# Changing a nanobody against a DUF7660 family protein

The target is a DUF7660 family protein from Saccharomonospora iraqiensis.

Target sequence: MPDRNDMEDTLNPESISSRAELSTYLASLTSMIRQGHIPAENATTEDFLEAASAWLSDMDGYSAWRGEPTPEAPTWPLVAALFRAALAYE

Starting nanobody, numbered sequentially along the chain: QVQLVESGGGLVQAGGSLRLSCAASGSLANILQMGWYRQAPGKQRELVAVILNSGLALYADSVEGRSTISSDNAKNTVYLQLSSLKPEDTAVYYCNALRRNPDYPSRLEDYWGQGTQVTVSS

Structure prediction before any mutation:
């Protein structure tokens, strides 16, 4: 039985393509955490920042898995992906 | 400040389809997204779909491919088309609107309708 529900991720961050959409996406994540739909396993500010730092450090592995080069500059989908991943990344 | 009224629920046979509607009224200018959640007996409320104010639709995996959320901005109405319905889709379906508070912009407010029952018979 899989214990991960991120394979069933309902909020695909790669669809986010503008600053306005990113702002709304973060608000959506906020609402979904409050509703209990998305677990915030990294529930403190410190845990979230630690996870974000680790995810960014590990991006070469993530990019290789996706078959794409590691981005040289931030993009709106990348920033959305960072926020989504940091909620649970270990 | 936002009122949401759902309609379109009912009894349907497995494999059938329903279209749910949610009409919004009140202070609509600061709504960031609308969406649908559902709650089956004995279960927690869960996401079905949301539509952002940009028009981007996002879906729960349990209904992806079997649902379509859309909006009619002229009518301030959001629709959820459900198809290929299964008995496990039986639930009360709630419309939700997420609004940014104009007086305290860091505050987000959720508004809920009263729900519409969907019952899928085998």
């Amino acid at each position: 039985m899989p214990d991960r529900n991120d394979m069933e991720d309902t909020l695909n961050p790669e669809s986010i393509s503008s600053r306005a959409e990113l702002s709304t996406y973060l608000a959506s994540l906020t609402s979904m955490i409050r509703q209990g739909h998305i677990p915030a396993e990294n529930a403190t500010t410190e845990d979230f920042l630690e996870a974000a730092s680790a995810w960014l450090s590990d991006m070469d592995g993530y990019s290789a898995w996706r078959g794409e080069p590691t981005p040289e500059a931030p993009t709106w989908p990348l920033v959305a992906a960072l926020f989504r991943a940091a909620l649970a990344y270990e | 400040q936002v009122q949401l009224v759902e309609s379109g629920g009912g009894l349907v046979q497995a494999g059938g389809s329903l279209r749910l509607s949610c009409a919004a009224s009140g202070s609509l200018a600061n709504i960031l997204q609308m969406g649908w959640y559902r709650q089956a007996p004995g279960k927690q409320r869960e996401l079905v779909a949301v539509i952002l104010n940009s028009g981007l639709a996002l879906y729960a995996d349990s209904v992806e491919g079997r649902s379509t959320i859309s909006s009619d901005n002229a009518k301030n109405t959001v629709y959820l088309q459900l198809s290929s319905l299964k008995p496990e889709d039986t639930a009360v379906y709630y419309c939700n609107a997420l609004r940014r508070n104009p007086d305290y912009p860091s505050r987000l407010e959720d508004y809920w309708g009263q729900g519409t029952q969907v019952t899928v018979s085998s």

Every structure here is computed, and the effect of each change is inferred from those predictions rather than measured.

## Leu58Arg

Can arginine replace Leu58, a CDR2 residue resting against the target's Leu11? The change is predicted to be damaging, so the starting design remains the baseline. No reliable binding arrangement emerges, perhaps because a charged side chain suits a leucine neighbour poorly.

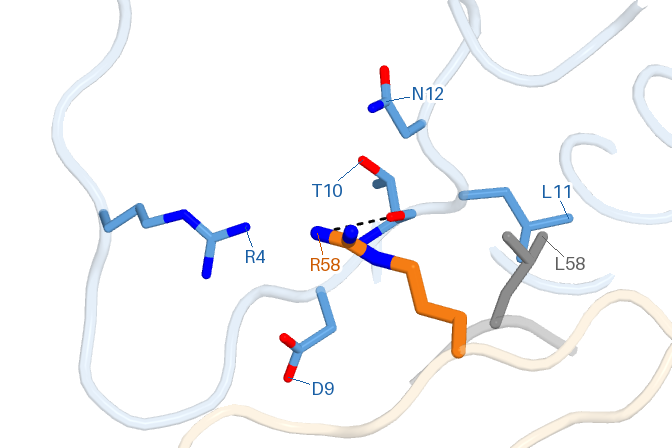
Leu58Arg near the target's Asp9, Thr10 and Leu11, with the old side chain gray, the new one orange and target residues blue. Here and below, any dashes link polar atoms that lie close in one sampled model; a bond that most other predictions lack is treated as absent in the text.

## Leu32Tyr

What does tyrosine do in place of CDR1's Leu32, which only grazes the target's Thr24 and Ala27? The modelled interaction gets weaker, and leucine stays. The nanobody cannot be placed with confidence, and such faint original contacts do little to explain why.

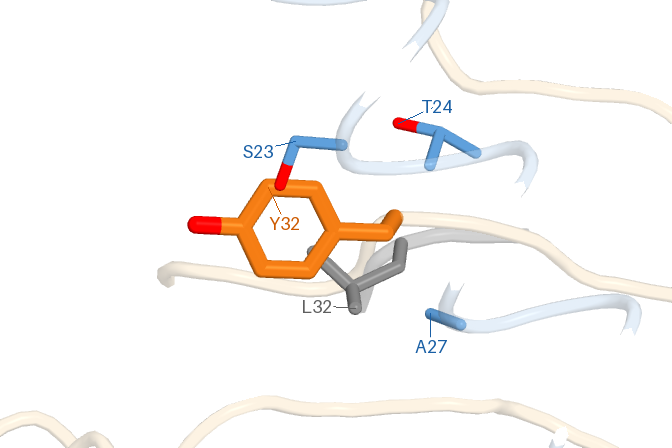
Leu32Tyr beside the target's Ser23, Thr24 and Ala27.

## Asn53Thr

Does it matter if Asn53, brushing the target's Thr24 from CDR2, becomes threonine? The swap is predicted to be tolerated, with no clear gain, and is not kept. Threonine makes no consistent contact, suggesting that this side chain contributes little.

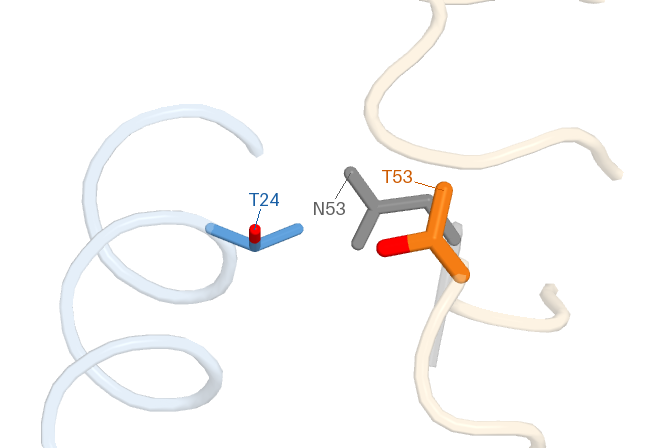
Asn53Thr next to the target's Thr24.

## Leu108Val

Leu108 in CDR3 lies against the target's Ala27 and Thr30. What happens with the shorter valine? The modelled interaction gets stronger, and this becomes the baseline.

Val108 keeps both partners and adds a backbone hydrogen bond to the target's Arg34, although the nanobody's Leu47 loses touch with the target's Met32. A more compact side chain may let the loop settle closer to the helix.

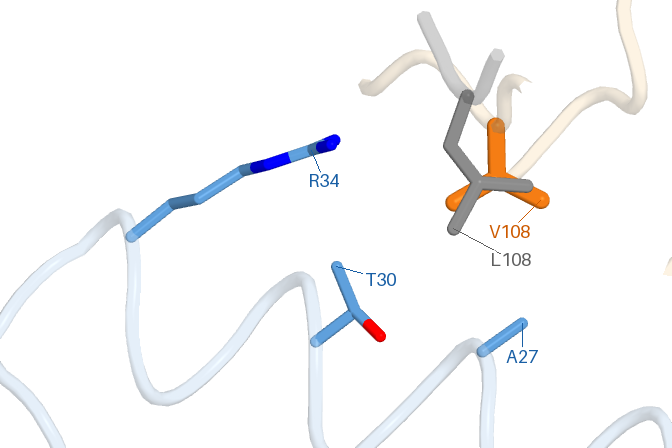
Leu108Val with the target's Ala27, Thr30 and Arg34.

## Leu32Tyr alongside Val108

With Val108 in place, how does tyrosine fare at the nanobody's position 32, where leucine still skims the target's Thr24 and Ala27? It is predicted to be severely damaging and is dropped. Again there is no dependable placement. The ring might disturb CDR1's shape, but the contacts cannot establish that.

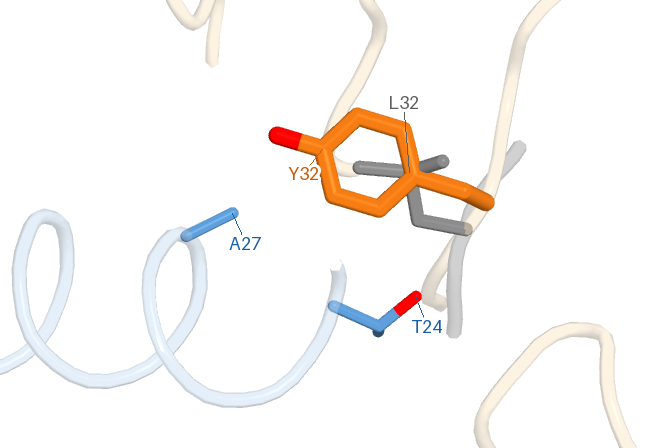
Leu32Tyr near the target's Thr24 and Ala27.

## Ser54Val

Ser54 in CDR2 touches the target's Glu21 and hydrogen bonds to it. Can valine stand in? The modelled interaction weakens, so serine stays. The complex has no convincing arrangement, possibly because a branched, nonpolar group sits badly in these polar surroundings.

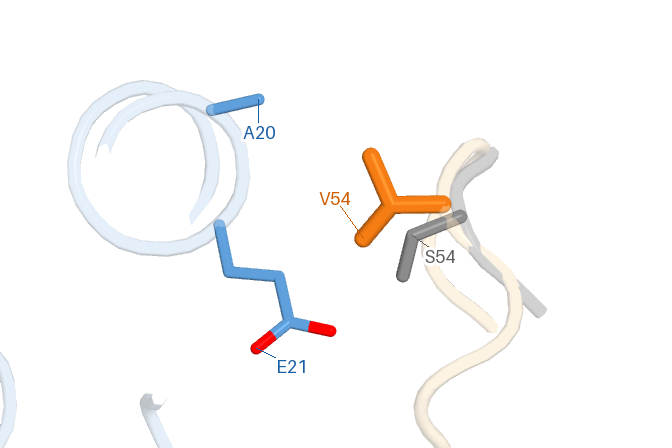
Ser54Val, laid onto the earlier design's pose, beside the target's Ala20 and Glu21.

## Gln33Leu and Ser54Asp

In CDR1, Gln33 contacts the target's Thr24 and hydrogen bonds to its Ser28, while Ser54 bonds to its Glu21. What if they become leucine and aspartate? The pair is predicted to be advantageous, and both enter the baseline.

Leu33 still meets Thr24, and Asp54 still meets Glu21, but the hydrogen bonds are gone and two negative charges now sit close together. The contacts do not explain the gain, and neither change can be credited alone.

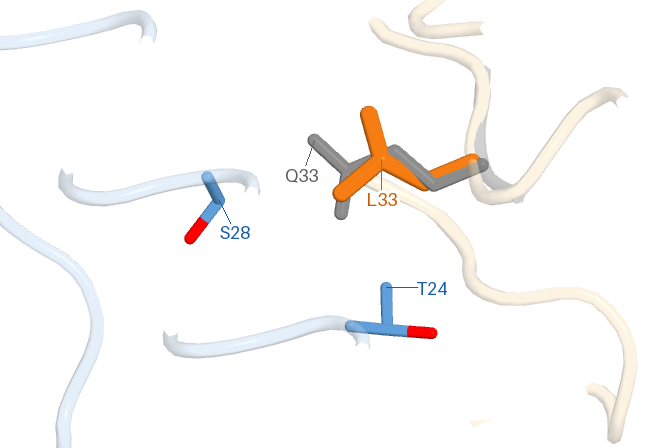
Gln33Leu with the target's Thr24 and Ser28.

## Val50Ile

Val50 in CDR2 now leans on the target's Leu11. Does isoleucine's extra carbon make a difference? The modelled interaction is essentially unchanged, and valine stays. Ile50 meets the same leucine, so either hydrophobic side chain seems adequate.

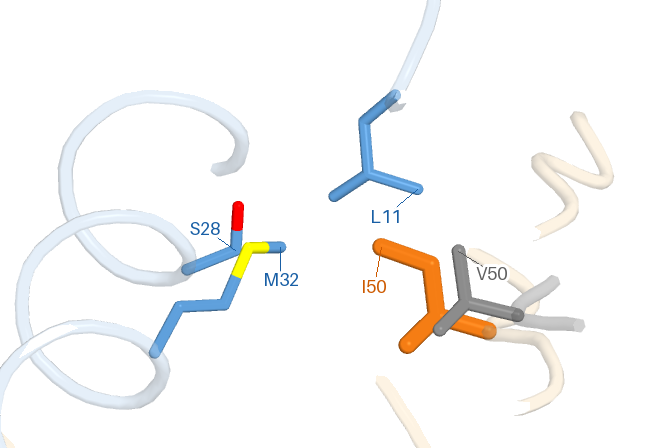
Val50Ile among the target's Leu11, Ser28 and Met32.

## Leu33Asn

How does asparagine compare with the nanobody's Leu33, which rests on the target's Thr24? It is predicted to be damaging and is discarded. The nanobody's position becomes uncertain. A shorter-reaching, polar side chain may cover this part of the helix less well.

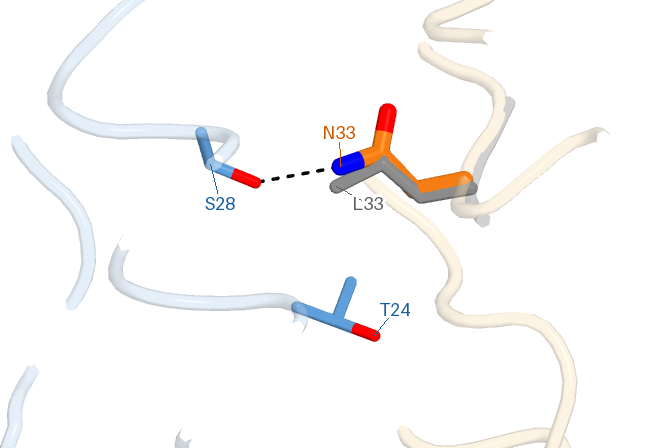
Leu33Asn near the target's Thr24 and Ser28.

## Leu98Trp

Leu98 in CDR3 sits against the target's Ala27 and Ser31. What does tryptophan do here? The modelled interaction gets much weaker, and leucine is retained. No trustworthy arrangement appears, plausibly because the double ring is too bulky for a spot so close to the helix.

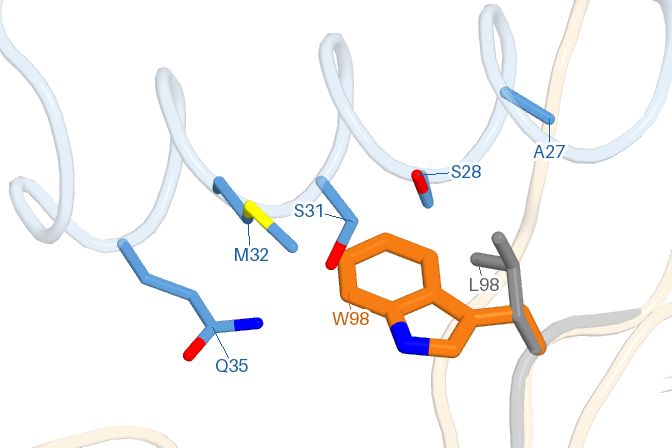
Leu98Trp, laid onto the earlier design's pose, near the target's Ala27, Ser28 and Ser31.

## Leu52Lys and Leu98Trp

CDR2's Leu52 contacts the target's Glu21 and Thr24, and Leu98 contacts its Ala27 and Ser31. What about lysine and tryptophan together? The combination is predicted to be highly damaging, and neither is kept. The model cannot settle on a placement. Trp98 alone already causes a large loss, so this says little about Lys52.

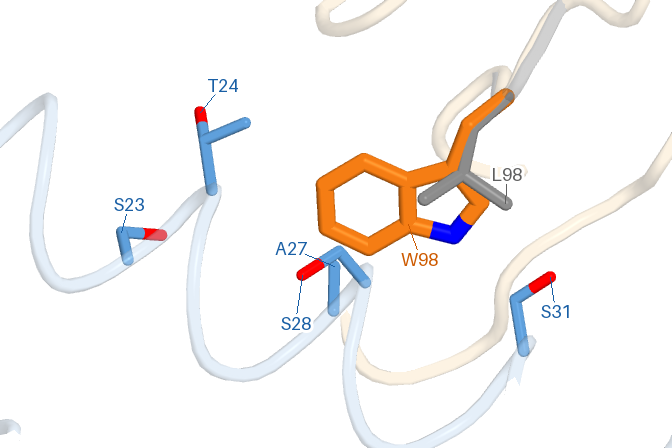
Leu98Trp, laid onto the earlier design's pose, with the target's Thr24, Ala27 and Ser31.

## Leu52Gln and Leu58Tyr

What follows when glutamine replaces Leu52, beside the target's Glu21 and Thr24, and tyrosine replaces Leu58, beside its Leu11? The modelled interaction gets weaker, and the baseline holds.

Gln52 keeps only Thr24, and Tyr58 stays on Leu11. The nanobody's Leu33 gains the target's Ser28, but Leu47 leaves the target's Leu11, Val108 leaves its Ala27, and Arg100 loses a hydrogen bond to its Ser23. These scattered losses suggest a disturbed fit, for which either change could be responsible.

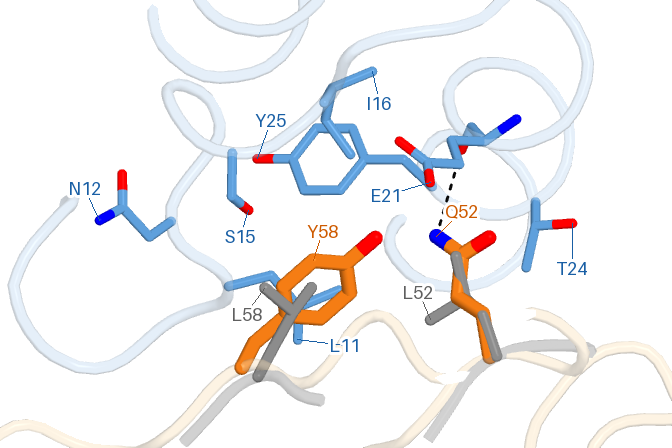
Leu58Tyr and Leu52Gln with the target's Leu11, Glu21 and Thr24.

## Leu33Ser

Can serine do the job of the nanobody's Leu33 against the target's Thr24? The prediction is a weaker interaction, so leucine stays. Ser33 hardly reaches the target's Thr24 and Ser28. Together with the asparagine result, this suggests that the position needs some reach and nonpolar surface.

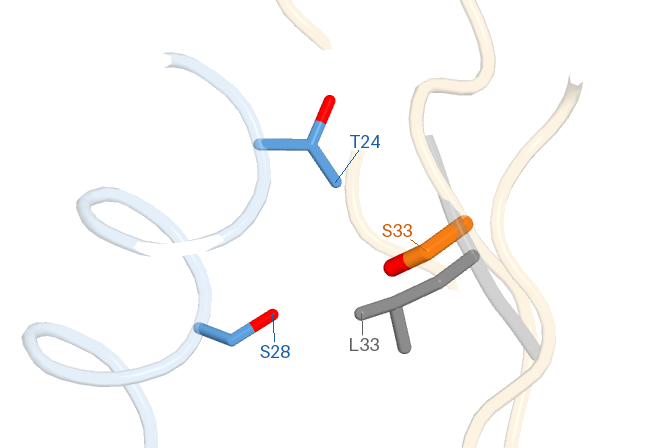
Leu33Ser beside the target's Thr24 and Ser28.

## Tyr59Arg and Asp110Asn

CDR2's Tyr59 grazes the target's Thr10, and CDR3's Asp110 hydrogen bonds to its Ser31. How do arginine and asparagine fare? They are predicted to be damaging as a pair and are set aside.

Arg59 just brushes the target's Asp9, and Asn110 keeps the bond to Ser31. However, the nanobody's Val108 loses the target's Thr30 and its backbone bond to Arg34. That loosening of CDR3 may account for the result, whichever change causes it.

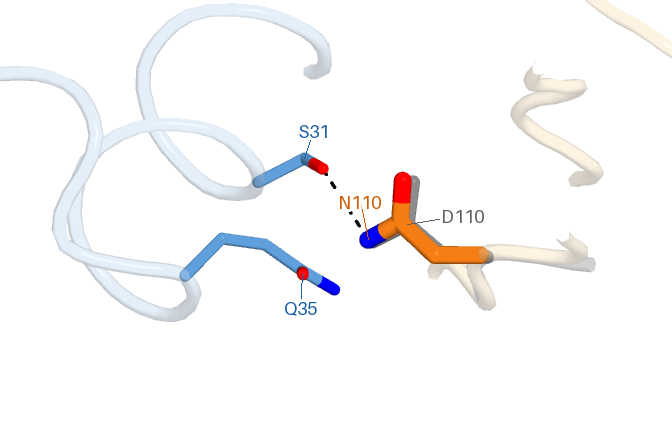
Asp110Asn with the target's Ser31 and Gln35.

## Leu32Asn and Val108Ala

The nanobody's Leu32 lightly touches the target's Thr24 and Ala27, while Val108 meets its Ala27, Thr30 and Arg34. What if they become asparagine and alanine? The modelled interaction weakens sharply, and both are rejected. No reliable complex emerges. Alanine may be too small to cover the helix, or asparagine may unsettle CDR1.

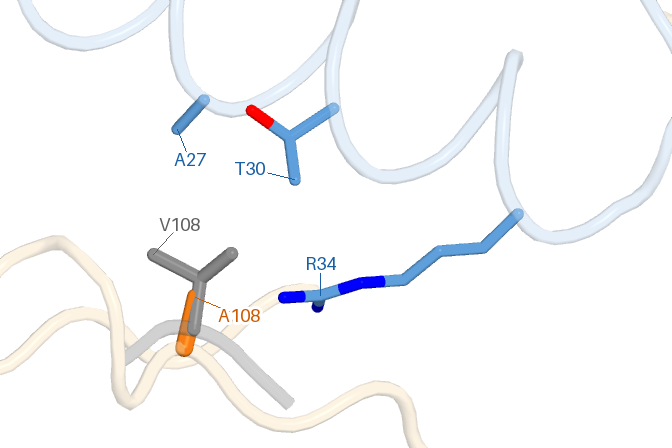
Val108Ala, laid onto the earlier design's pose, near the target's Ala27, Thr30 and Arg34.

## Leu56Val and Arg100Leu

Leu56 in CDR2 lies against the target's Glu21, and Arg100 in CDR3 hydrogen bonds to its Ser23. Can valine and leucine take over? Together they are predicted to be very damaging, leaving the baseline as it is. The placement is unresolved. Leucine's side chain cannot make arginine's hydrogen bond and valine has less reach, so either could contribute.

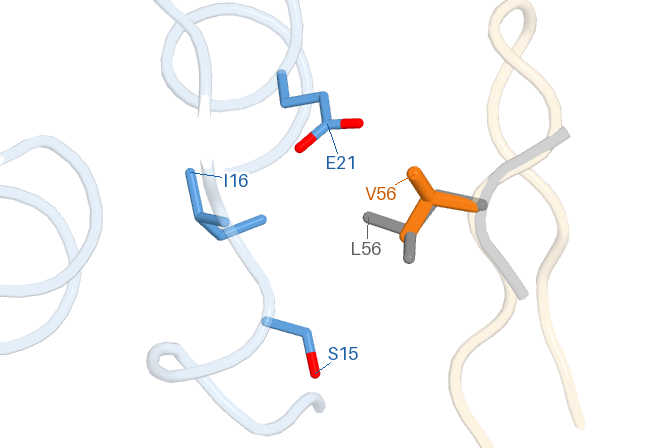
Leu56Val, laid onto the earlier design's pose, near the target's Ser15, Ile16 and Glu21.

## Leu52Thr

What does threonine do in place of the nanobody's Leu52, which rests on the target's Glu21 and Thr24? The modelled interaction gets much stronger, making this the new baseline.

The nanobody shifts. Thr52 and Leu56 now meet the target's Leu11, while Leu47 and Val50 leave it. Leu58 gains the target's Asp9, and Leu33 moves from the target's Thr24 to its Ser28. The smaller side chain may allow CDR2 to seat better against the target's loop, which would fit the lack of gain in the pairs containing the longer lysine or glutamine.

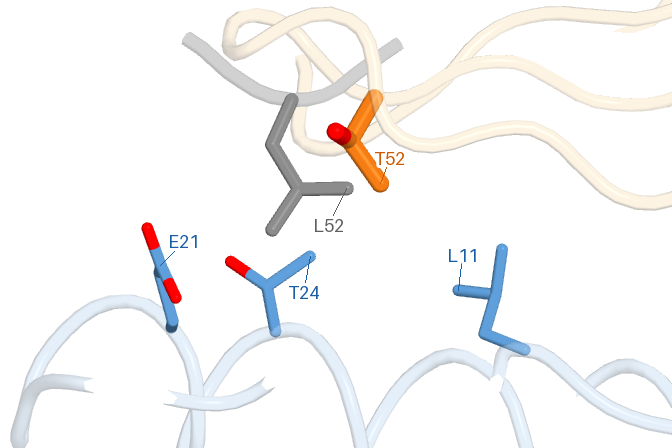
Leu52Thr with the target's Leu11, Glu21 and Thr24.

## Leu32Asp and Leu58Ala

The nanobody's Leu32 skims the target's Thr24 and Ala27, and Leu58 now covers its Asp9, Thr10 and Met32. How do aspartate and alanine compare? The pair is predicted to be strongly damaging and is not adopted.

Asp32 sits against the target's Thr24, and Ala58 touches only its Leu11. The nanobody's Leu33 slips from the target's Ser28 back to Thr24, Leu47 loses the target's His37, and Asp110 loses a hydrogen bond to its Gln35. Framework residue Tyr37 gains contact with the target's Met32 and a bond to Gln35. Losing Leu58's broad coverage is a plausible cause, but Asp32 could matter too.

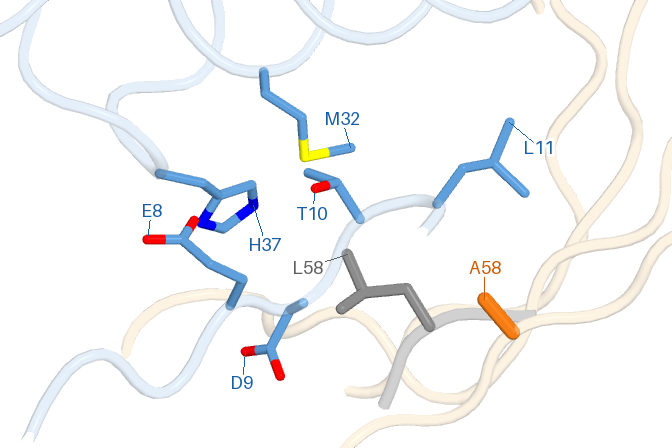
Leu58Ala near the target's Asp9, Thr10, Leu11 and Met32.

## What this target wants from a binder

The best design carries Gln33Leu, Leu52Thr, Ser54Asp and Leu108Val. Its modelled interaction is much stronger than the starting design's, though the predicted interface is only moderately confident.

Final sequence: QVQLVESGGGLVQAGGSLRLSCAASGSLANILLMGWYRQAPGKQRELVAVITNDGLALYADSVEGRSTISSDNAKNTVYLQLSSLKPEDTAVYYCNALRRNPDYPSRVEDYWGQGTQVTVSS

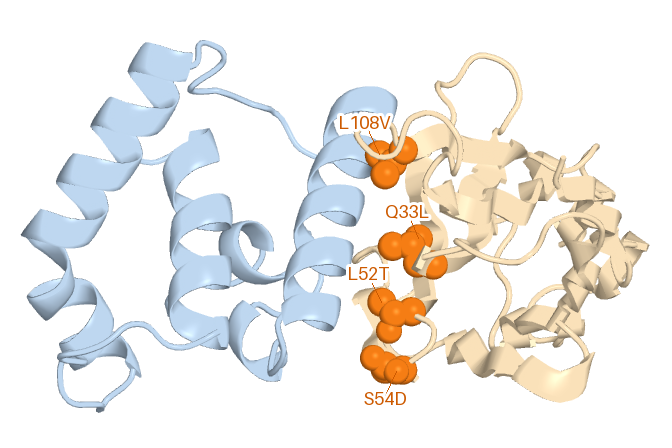
The final complex, with the target pale blue, the nanobody pale orange and side chains that differ from the start as orange spheres.

Along the target's helix, the predictions favor medium-sized hydrophobic side chains: the nanobody's Leu33 on Ser28, Leu98 on Ala27 and Ser31, and Val108 on Ala27 and Thr30. Hydrogen bonds frame this patch, running from Arg100 to the target's Ser23, from Val108's backbone to its Arg34, and from Asp110 to its Ser31 and Gln35. The framework joins in, with Tyr37, Arg45 and Trp112 around the target's Gln35 and Leu47 against its Met32 and His37.

In CDR2, they favor a small threonine at 52, meeting the target's Leu11 alongside Leu56, and a leucine at 58 covering the target's Asp9, Thr10 and Met32. Asp54 is carried along despite its like charge near the target's Glu21, but its own value is unknown. Positions 50 and 53 each tolerate a conservative swap.

On the nanobody, the predictions argue against tryptophan at 98, arginine at 58, valine at 54, and serine or asparagine at 33. They also favor keeping Leu32: it hardly touches the target, yet every design that replaces it, alone or in a pair, is predicted to interact more weakly.